# Substitutions in a nanobody modelled against 1-deoxy-D-xylulose 5-phosphate synthase

The starting design is a 124-residue nanobody with no well-defined position on its target, 1-deoxy-D-xylulose 5-phosphate synthase from Lactobacillales. All structures and binding effects here are computed predictions, not experimental findings.

Target sequence: MTQKGSKVAIFGLGNFYALAEEVAKELADKHGITATIVNPKFITGLDEELLDSLAVEHQLVVTLEDGVLEGGYGQMVASYLGDHDLKVQNYGVEKAFHDRYNAQELLAENGISVENIVNNILKNVD

Starting design: QVQLQESGGGLVQTGGSLRLSCKASGRTFDIYNMAWSRQAPGKQREFVASIDWSGGSTYYSGSVKGRFTVSRDNAKETVYLQMNDLKPEDSAVYYCAAIEETYVGRIRISLSYWGRGTQVTVSS

Structure prediction before any mutation:
């Protein structure tokens, strides 16, 4: 956990971590929400203590990753949190993308801006 | 929003079989990809199987492939998990999911709905 906040926790995997920081910055600057930010170092397993701790002050978890969603990190998080009072949004991309890219630019090329992600977050928190 | 109710769990001996059911309600069922996951005590939650909205594509974890079969009946709004040749390591709470996906270009955004689970216990 690189930042502790409330209402929403944002998990940025690999190249998507910088995008998680930009989304969190806009939430703070424009909407007064200090989001929790997580950079998972090991994606083969879940930090269950961290995930359980999020239920106290959060309503939404967002995962940002460049992999396949079936059986991926975001789905495992959503499955683990399924009996908690937390919503989970997963953002993923198709395989066969270029090895070197900026995540924010990649999403923008596909019609998803930081503002779009923030708006989707705002629809799912009070 | 969709609500999910799993059933069909229980106690079974090693080598036996069970069929789990997951009944969906509240929304049109045939827009959802459906999935099963499981969690054993003291273990991390793991993916088991999934089936797309049409029933045309199925996926299995390596630990269950060849023994488990996922299927769906859109008229009954139900997904099934047929579990054969059960082993003690298959003992877990099994969870059903409905997955609503939105695509913007090549970006997938998904929101998933999970059931409360059904217990499967495989005895030696």
């Amino acid at each position: 956990m690189t930042q502790k906040g409330s209402k929403v926790a944002i998990f940025g995997l690999g190249n998507f971590y910088a995008l998680a920081e930009e989304v969190a910055k806009e939430l703070a600057d424009k909407h007064g929400i200090t989001a929790t930010i997580v950079n998972p170092k090991f994606i083969t397993g879940l930090d269950e203590e961290l995930l359980d701790s999020l239920a106290v002050e959060h309503q939404l978890v967002v995962t940002l990753e460049d992999g396949v969603l079936e059986g991926g990190y975001g789905q495992m998080v959503a499955s683990y949190l399924g009996d908690h009072d937390l919503k989970v949004q997963n953002y993923g991309v198709e395989k066969a993308f270029h090895d070197r890219y900026n995540a924010q630019e990649l999403l923008a090329e596909n019609g998803i801006s930081v503002e779009n992600i923030v708006n989707n977050i705002l629809k799912n928190v009070d | 929003q969709v609500q999910l109710q799993e059933s069909g769990g229980g106690l079974v001996q090693t080598g036996g079989s069970l069929r789990l059911s997951c009944k969906a309600s509240g929304r049109t069922f045939d827009i959802y990809n459906m999935a099963w996951s499981r969690q054993a005590p003291g273990k991390q939650r793991e993916f088991v199987a999934s089936i797309d909205w049409s029933g045309g594509s199925t996926y299995y974890s390596g630990s269950v492939k060849g023994r488990f079969t996922v299927s769906r009946d859109n008229a009954k709004e139900t997904v099934y998990l047929q579990m054969n040749d059960l082993k003690p390591e298959d003992s877990a709470v099994y969870y059903c999911a409905a997955i609503e996906e939105t695509y913007v270009g090549r970006i997938r955004i998904s929101l998933s709905y999970w059931g409360r689970g059904t217990q499967v216990t495989v005895s030696s």

Residues are numbered sequentially along each chain, without an antibody numbering scheme. Every substitution is in the binder, and each design is compared with the parent sequence, the best one up to that point.

## Arg106 to Val and Ser110 to His

The predicted effect of these two CDR3 substitutions is to reduce binding. Neither this design nor the parent sequence settles on the target, so contacts cannot explain the difference.

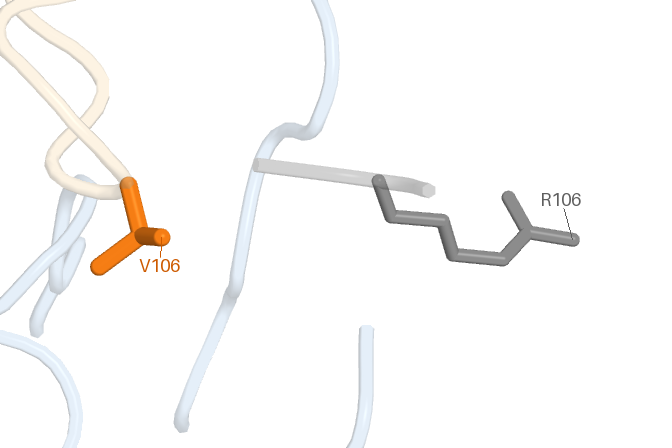
Arg106 to Val, with the old side chain gray and the new one orange; target residues, blue in close-ups, are too distant to be drawn here. Only one of the repeated predictions is pictured each time, with dashes for its possible hydrogen bonds; some don't hold up in repeat predictions, and the text doesn't count them.

## Ser50 to Pro, Val104 to Ile and Arg106 to Glu

Modelling places this design, altered once in CDR2 and twice in CDR3, below the parent sequence. Its position also remains uncertain, leaving no contacts to interpret.

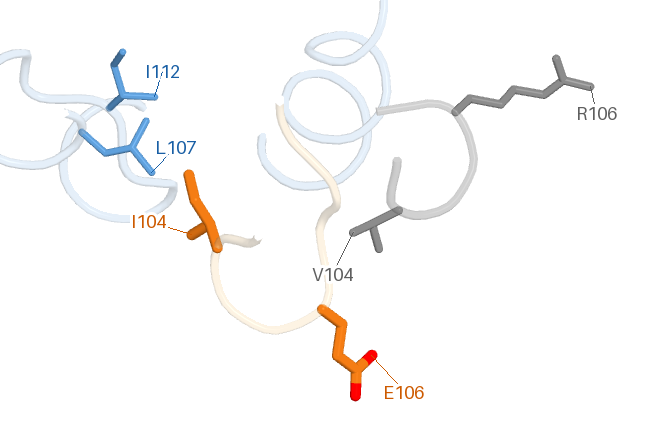
Arg106 to Glu and Val104 to Ile, with target Leu107 and Ile112.

## Gly105 to Pro and Arg108 to Lys

After these substitutions, the expected affinity is lower. Proline restricts a backbone that glycine leaves flexible, but without a reliable placement the cause is unresolved.

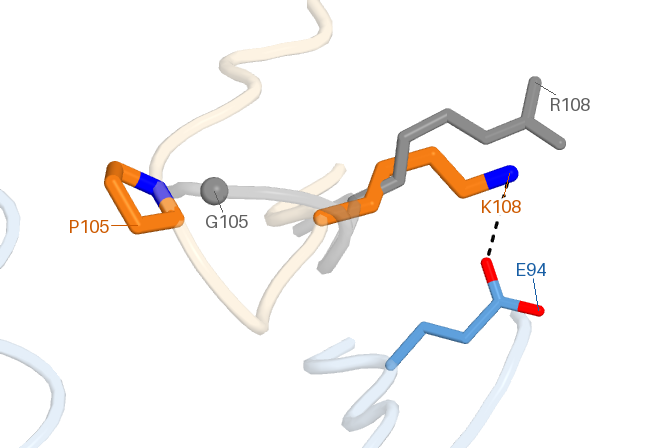
Gly105 to Pro and Arg108 to Lys, with target Glu94.

## Tyr59 to Asn and Ile107 to Leu

This pair is predicted to improve binding. The nanobody now takes up a defined position, with its Leu107 against the hydrophobic target residues Phe16, Leu106 and Ile117, while Asn59 in CDR2 only grazes target Glu70. Leucine branches farther from the backbone than isoleucine and may fit this patch more easily, although the two substitutions are not tested separately. Both are carried forward.

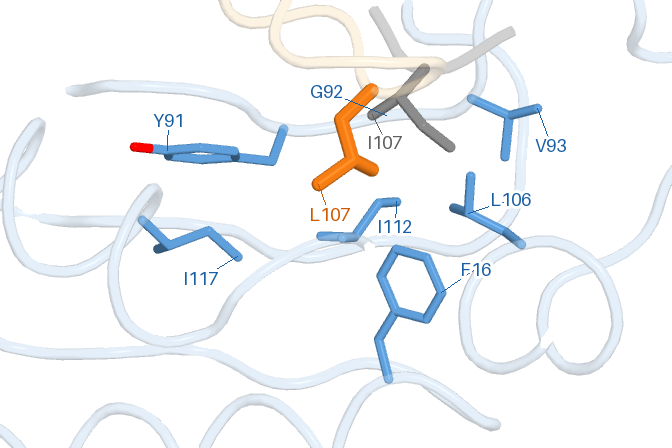
Ile107 to Leu, with target Phe16, Tyr91, Leu106 and Ile117.

## Ile109 to Asn and Ser112 to Arg

The calculation puts this design far below the parent sequence. Binder Ile109 previously rests on target Tyr91, and Ser112 lies at the margin near target Ala78 and Val88. The defined placement now disappears, possibly because a polar amide is a poor replacement for a hydrocarbon against the tyrosine ring.

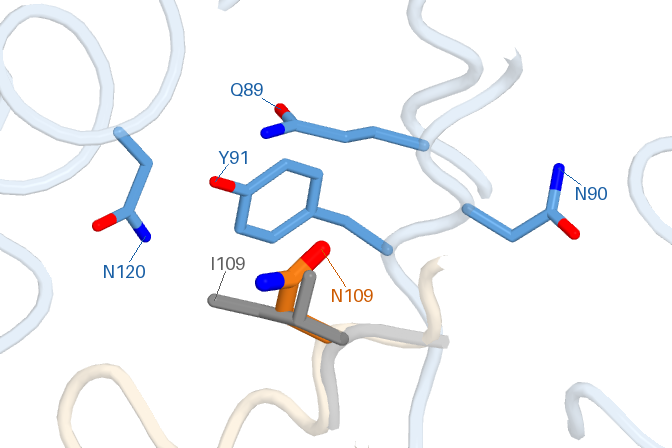
Ile109 to Asn, with target Gln89, Asn90, Tyr91 and Asn120.

## Leu107 to Val, Arg108 to Tyr and Leu111 to Pro

With these three substitutions, predicted affinity is much lower, and no clear binding arrangement remains. In the parent sequence, Arg108 forms a salt bridge with target Glu70 and a backbone hydrogen bond with target Gly92. Tyrosine lacks the charge, valine has less reach than Leu107, and proline constrains the backbone at the lightly engaged position 111. Any of these could contribute.

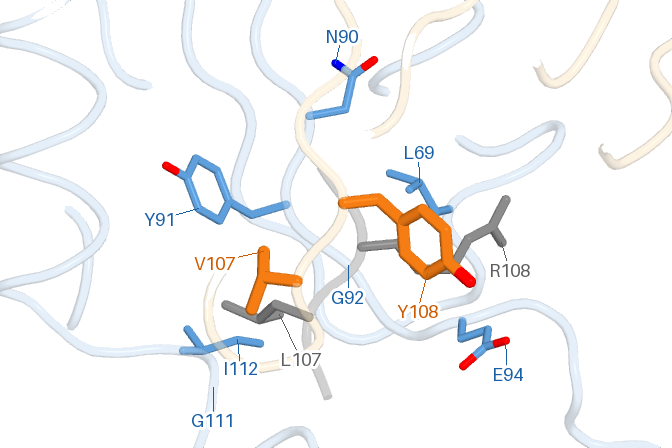
Leu107 to Val and Arg108 to Tyr, with target Leu69, Tyr91, Gly92 and Glu94.

## Asp52 to Arg and Leu107 to Ile

The computed effect of this pair is to weaken binding. Binder residue 107 leaves target Phe16, Leu106 and Ile117 for target Val93, Leu107, Asn110 and Ile112. Nearby CDR3 residues gain contacts, but binder Arg108 loses its salt bridge to target Glu70, which the new Arg52 scarcely reaches. Isoleucine appears to shift the loop into a less favorable arrangement.

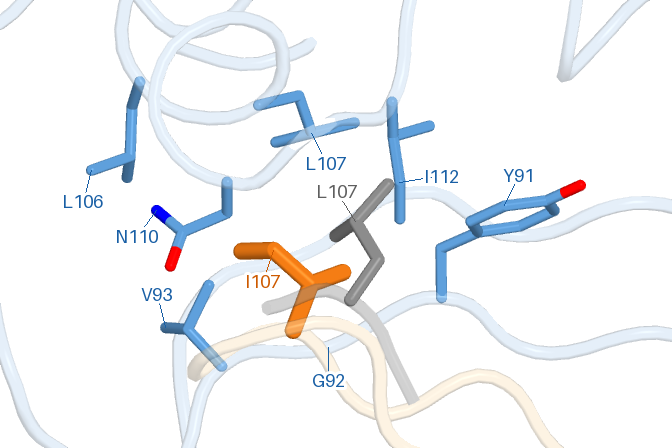
Leu107 to Ile, with target Val93, Leu107, Asn110 and Ile112.

## Val104 to Ser

Modelling ranks Val104 to Ser far below the parent sequence. The valine lies against target Asn116, whereas with serine the nanobody has no dependable position. The nonpolar side chain may be steadying CDR3, through that contact or through the shape of the loop.

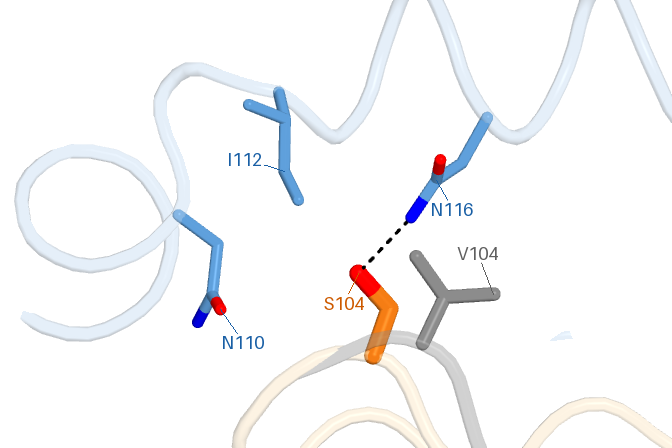
Val104 to Ser, with target Asn110, Ile112 and Asn116.

## Asn59 to Arg, Arg108 to Gly and Ile109 to Asp

After these substitutions, the expected affinity falls sharply and the placement becomes uncertain. Glycine removes the side chain that pairs with target Glu70, and aspartate puts a charge where isoleucine covers target Tyr91. These seem likelier causes than the change at peripheral binder position 59, though none is isolated.

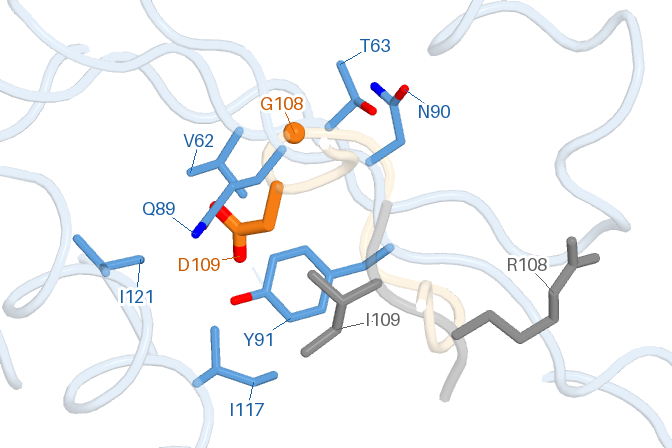
Arg108 to Gly and Ile109 to Asp, with target Asn90, Tyr91 and Ile117.

## Arg106 to Phe and Ile109 to Tyr

These two aromatic substitutions are predicted to reduce binding greatly. In the parent sequence, Arg106 makes a backbone hydrogen bond with target Glu94 and Ile109 meets target Tyr91; the new design has no settled interface. Tyrosine may be too bulky at 109, but the effects of the two rings cannot be separated.

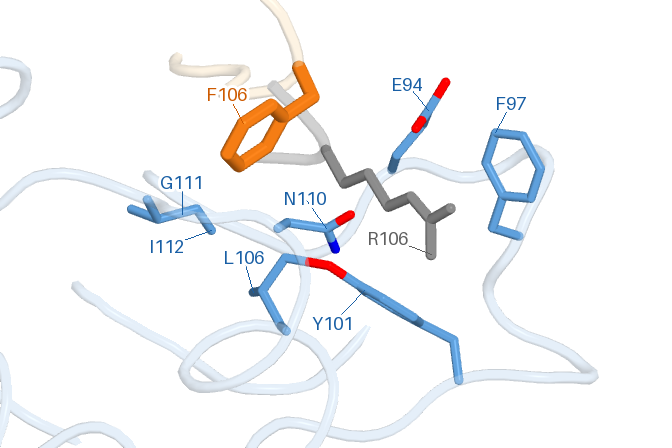
Arg106 to Phe, with target Glu94, Phe97 and Leu106.

## Asp52 to Arg, Asn59 to Tyr and Arg106 to Ile

The calculation places this design above the parent sequence. Where binder Asp52 has no steady contact, Arg52 forms a salt bridge with target Glu70, and the restored Tyr59 leans on the same glutamate. Binder residue 106 trades its contact with target Glu94 for target Val93, Leu106, Leu107 and Asn110, a largely hydrophobic surface.

Binder Leu107 also exchanges target Leu106 for Tyr91, and binder Val104 leaves target Asn116. Charge pairing and nonpolar burial may both help, and all three substitutions are carried forward.

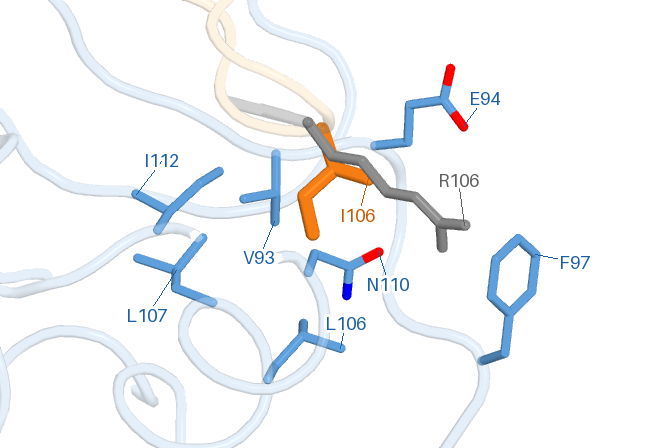
Arg106 to Ile, with target Val93, Leu106, Leu107 and Asn110.

## Ile106 to Trp

After Ile106 to Trp, the predicted affinity is higher. Tryptophan keeps contact with target Val93 and Leu106 and reaches target Phe16, Phe97 and Ser113. It also hydrogen-bonds to the backbone of target Leu106 and recovers the backbone pairing with target Glu94, while binder Arg108 settles against target Gly92 and Val93. The broad indole probably fills this partly aromatic pocket better than isoleucine does. Trp106 joins the parent sequence.

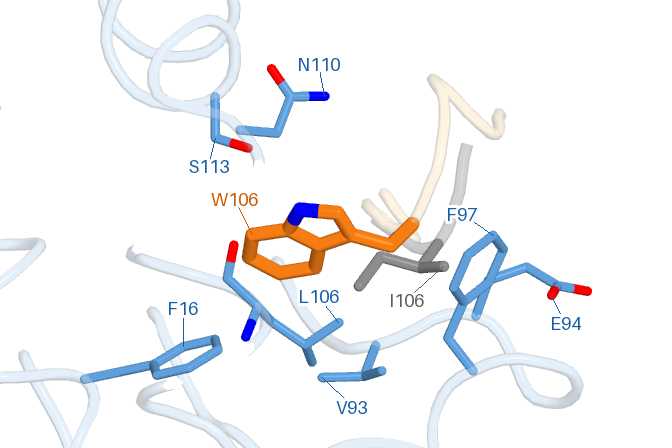
Ile106 to Trp, with target Phe16, Val93, Glu94, Phe97 and Leu106.

## Trp106 to Arg and Leu107 to Ile

Restoring these two starting residues greatly reduces modelled binding. Arginine keeps the backbone bond to target Glu94 but gives up the pocket contacts. Binder Ile107 again turns toward target Asn110 and Ile112, leaving target Tyr91, Ser113 and Ile117. Framework contacts with target Met76 and Ser79 are also lost, suggesting that the disturbance spreads beyond CDR3.

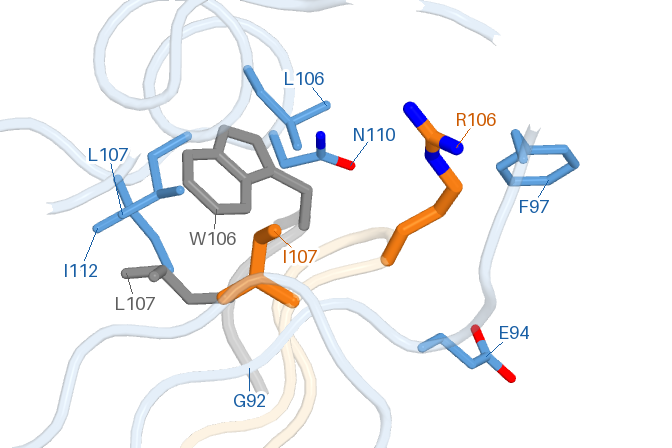
Trp106 to Arg and Leu107 to Ile, with target Glu94, Phe97, Asn110 and Ile112.

## Tyr59 to His, Arg108 to Lys and Ser110 to Tyr

Modelling puts this combination far below the parent sequence, with no reliable placement. Beforehand, binder Tyr59 and Arg108 both engage target Glu70, and binder Ser110 pairs its backbone with target Asn90. Keeping a positive charge at 108 is not enough in this combination, although the other two substitutions could be responsible.

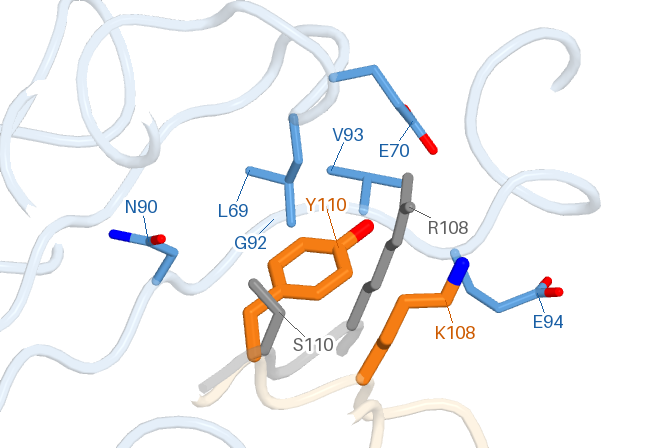
Arg108 to Lys and Ser110 to Tyr, with target Glu70, Asn90 and Gly92.

## Arg108 to Asn

With Arg108 to Asn alone, the computed affinity is much lower and the complex is poorly defined. Arginine extends along target Leu69, Gly92 and Val93 and pairs with target Glu70. The short, neutral asparagine presumably supplies neither the reach nor the charge.

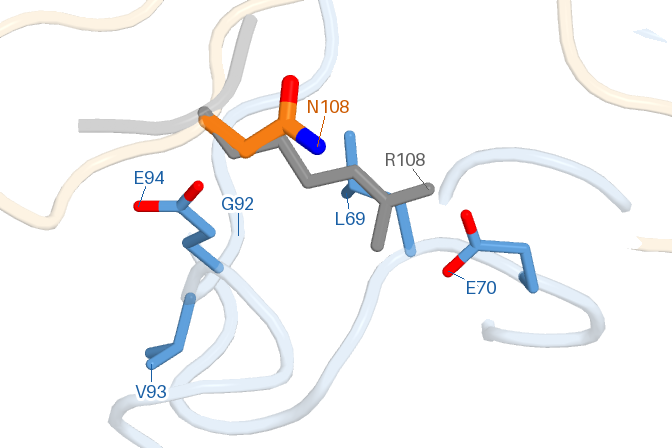
Arg108 to Asn, with target Leu69, Glu70, Gly92 and Val93.

## Arg52 to Phe, Arg108 to Lys and Ile109 to Tyr

The predicted result of these substitutions is a large loss of binding, and the nanobody has no consistent position. Arg52 only brushes target Glu70 in the current parent sequence, so disruption of the Arg108 salt bridge or of the Ile109 contact with target Tyr91 seems more plausible. No single cause is established.

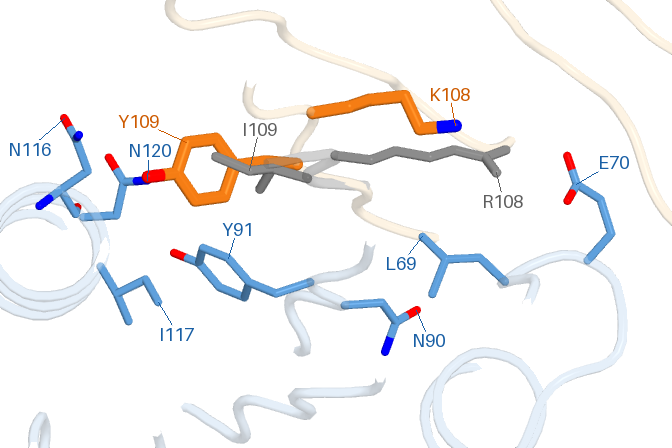
Arg108 to Lys and Ile109 to Tyr, with target Leu69, Glu70 and Tyr91.

## Leu111 to Phe

The calculation ranks Leu111 to Phe far below the parent sequence, and the defined placement is lost. The leucine makes only glancing contact with target Val88, so the contacts do not explain an effect this large.

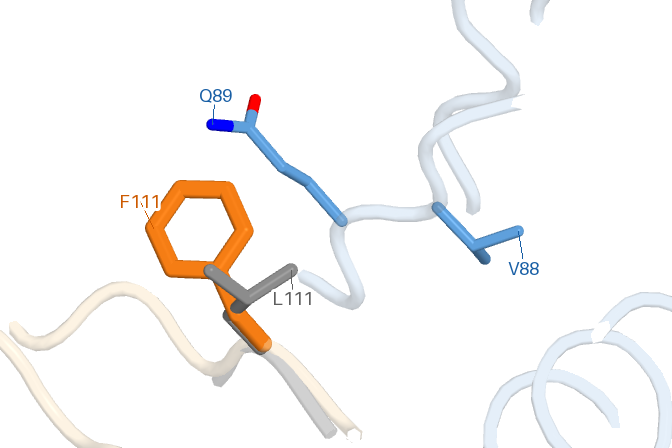
Leu111 to Phe, with target Val88 and Gln89.

## Ile109 to Gly

After Ile109 to Gly, the expected affinity is much lower, and the nanobody no longer settles on the target. Glycine removes the side chain lying on target Tyr91 and loosens the backbone. Together with the asparagine, aspartate and tyrosine designs, this suggests a preference for a medium-sized aliphatic residue here.

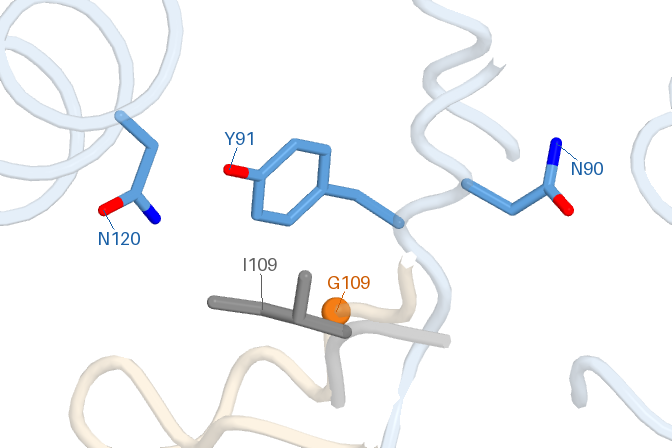
Ile109 to Gly, with target Asn90, Tyr91 and Asn120.

## The final design and what the predictions favor

The best design is the one produced by Ile106 to Trp. It differs from the start by Asp52 to Arg, Arg106 to Trp and Ile107 to Leu, and is predicted to bind far better, with moderate confidence in the modelled interface.

Final sequence: QVQLQESGGGLVQTGGSLRLSCKASGRTFDIYNMAWSRQAPGKQREFVASIRWSGGSTYYSGSVKGRFTVSRDNAKETVYLQMNDLKPEDSAVYYCAAIEETYVGWLRISLSYWGRGTQVTVSS

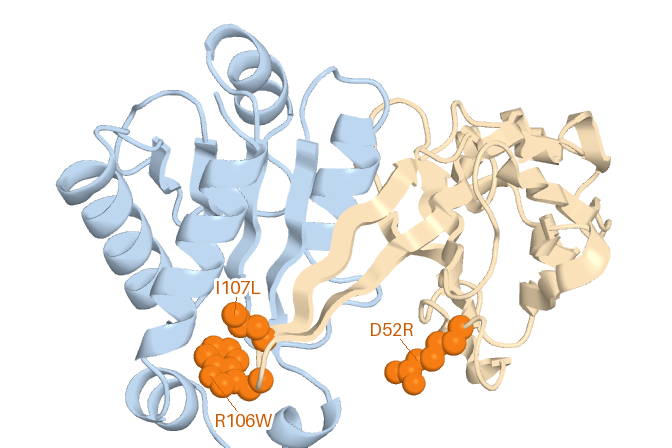
The final complex, with the target pale blue, the binder pale orange and the side chains that differ from the start as orange spheres.

The predictions favor a binder whose residues 106 to 110 pair their backbone with target Glu94, Gly92 and Asn90. The preferred side chains are tryptophan at 106 for the pocket by target Phe16 and Phe97, leucine at 107 against target Tyr91 and Ile117, arginine at 108 for target Glu70, and isoleucine at 109 on target Tyr91. Around this core, binder Tyr59 meets target Glu70, and framework residues Ser37, Arg45, Phe47 and Trp114 cover the target helix bearing Met76 and Ser79. The separate value of binder Arg52 is uncertain.

The predictions disfavor β-branched residues at 107, loss of arginine at 108, and glycine or polar replacements at 109, though some of this evidence comes from combined substitutions. They also argue against serine at 104 and phenylalanine at 111, where even lightly contacting residues prove sensitive to change.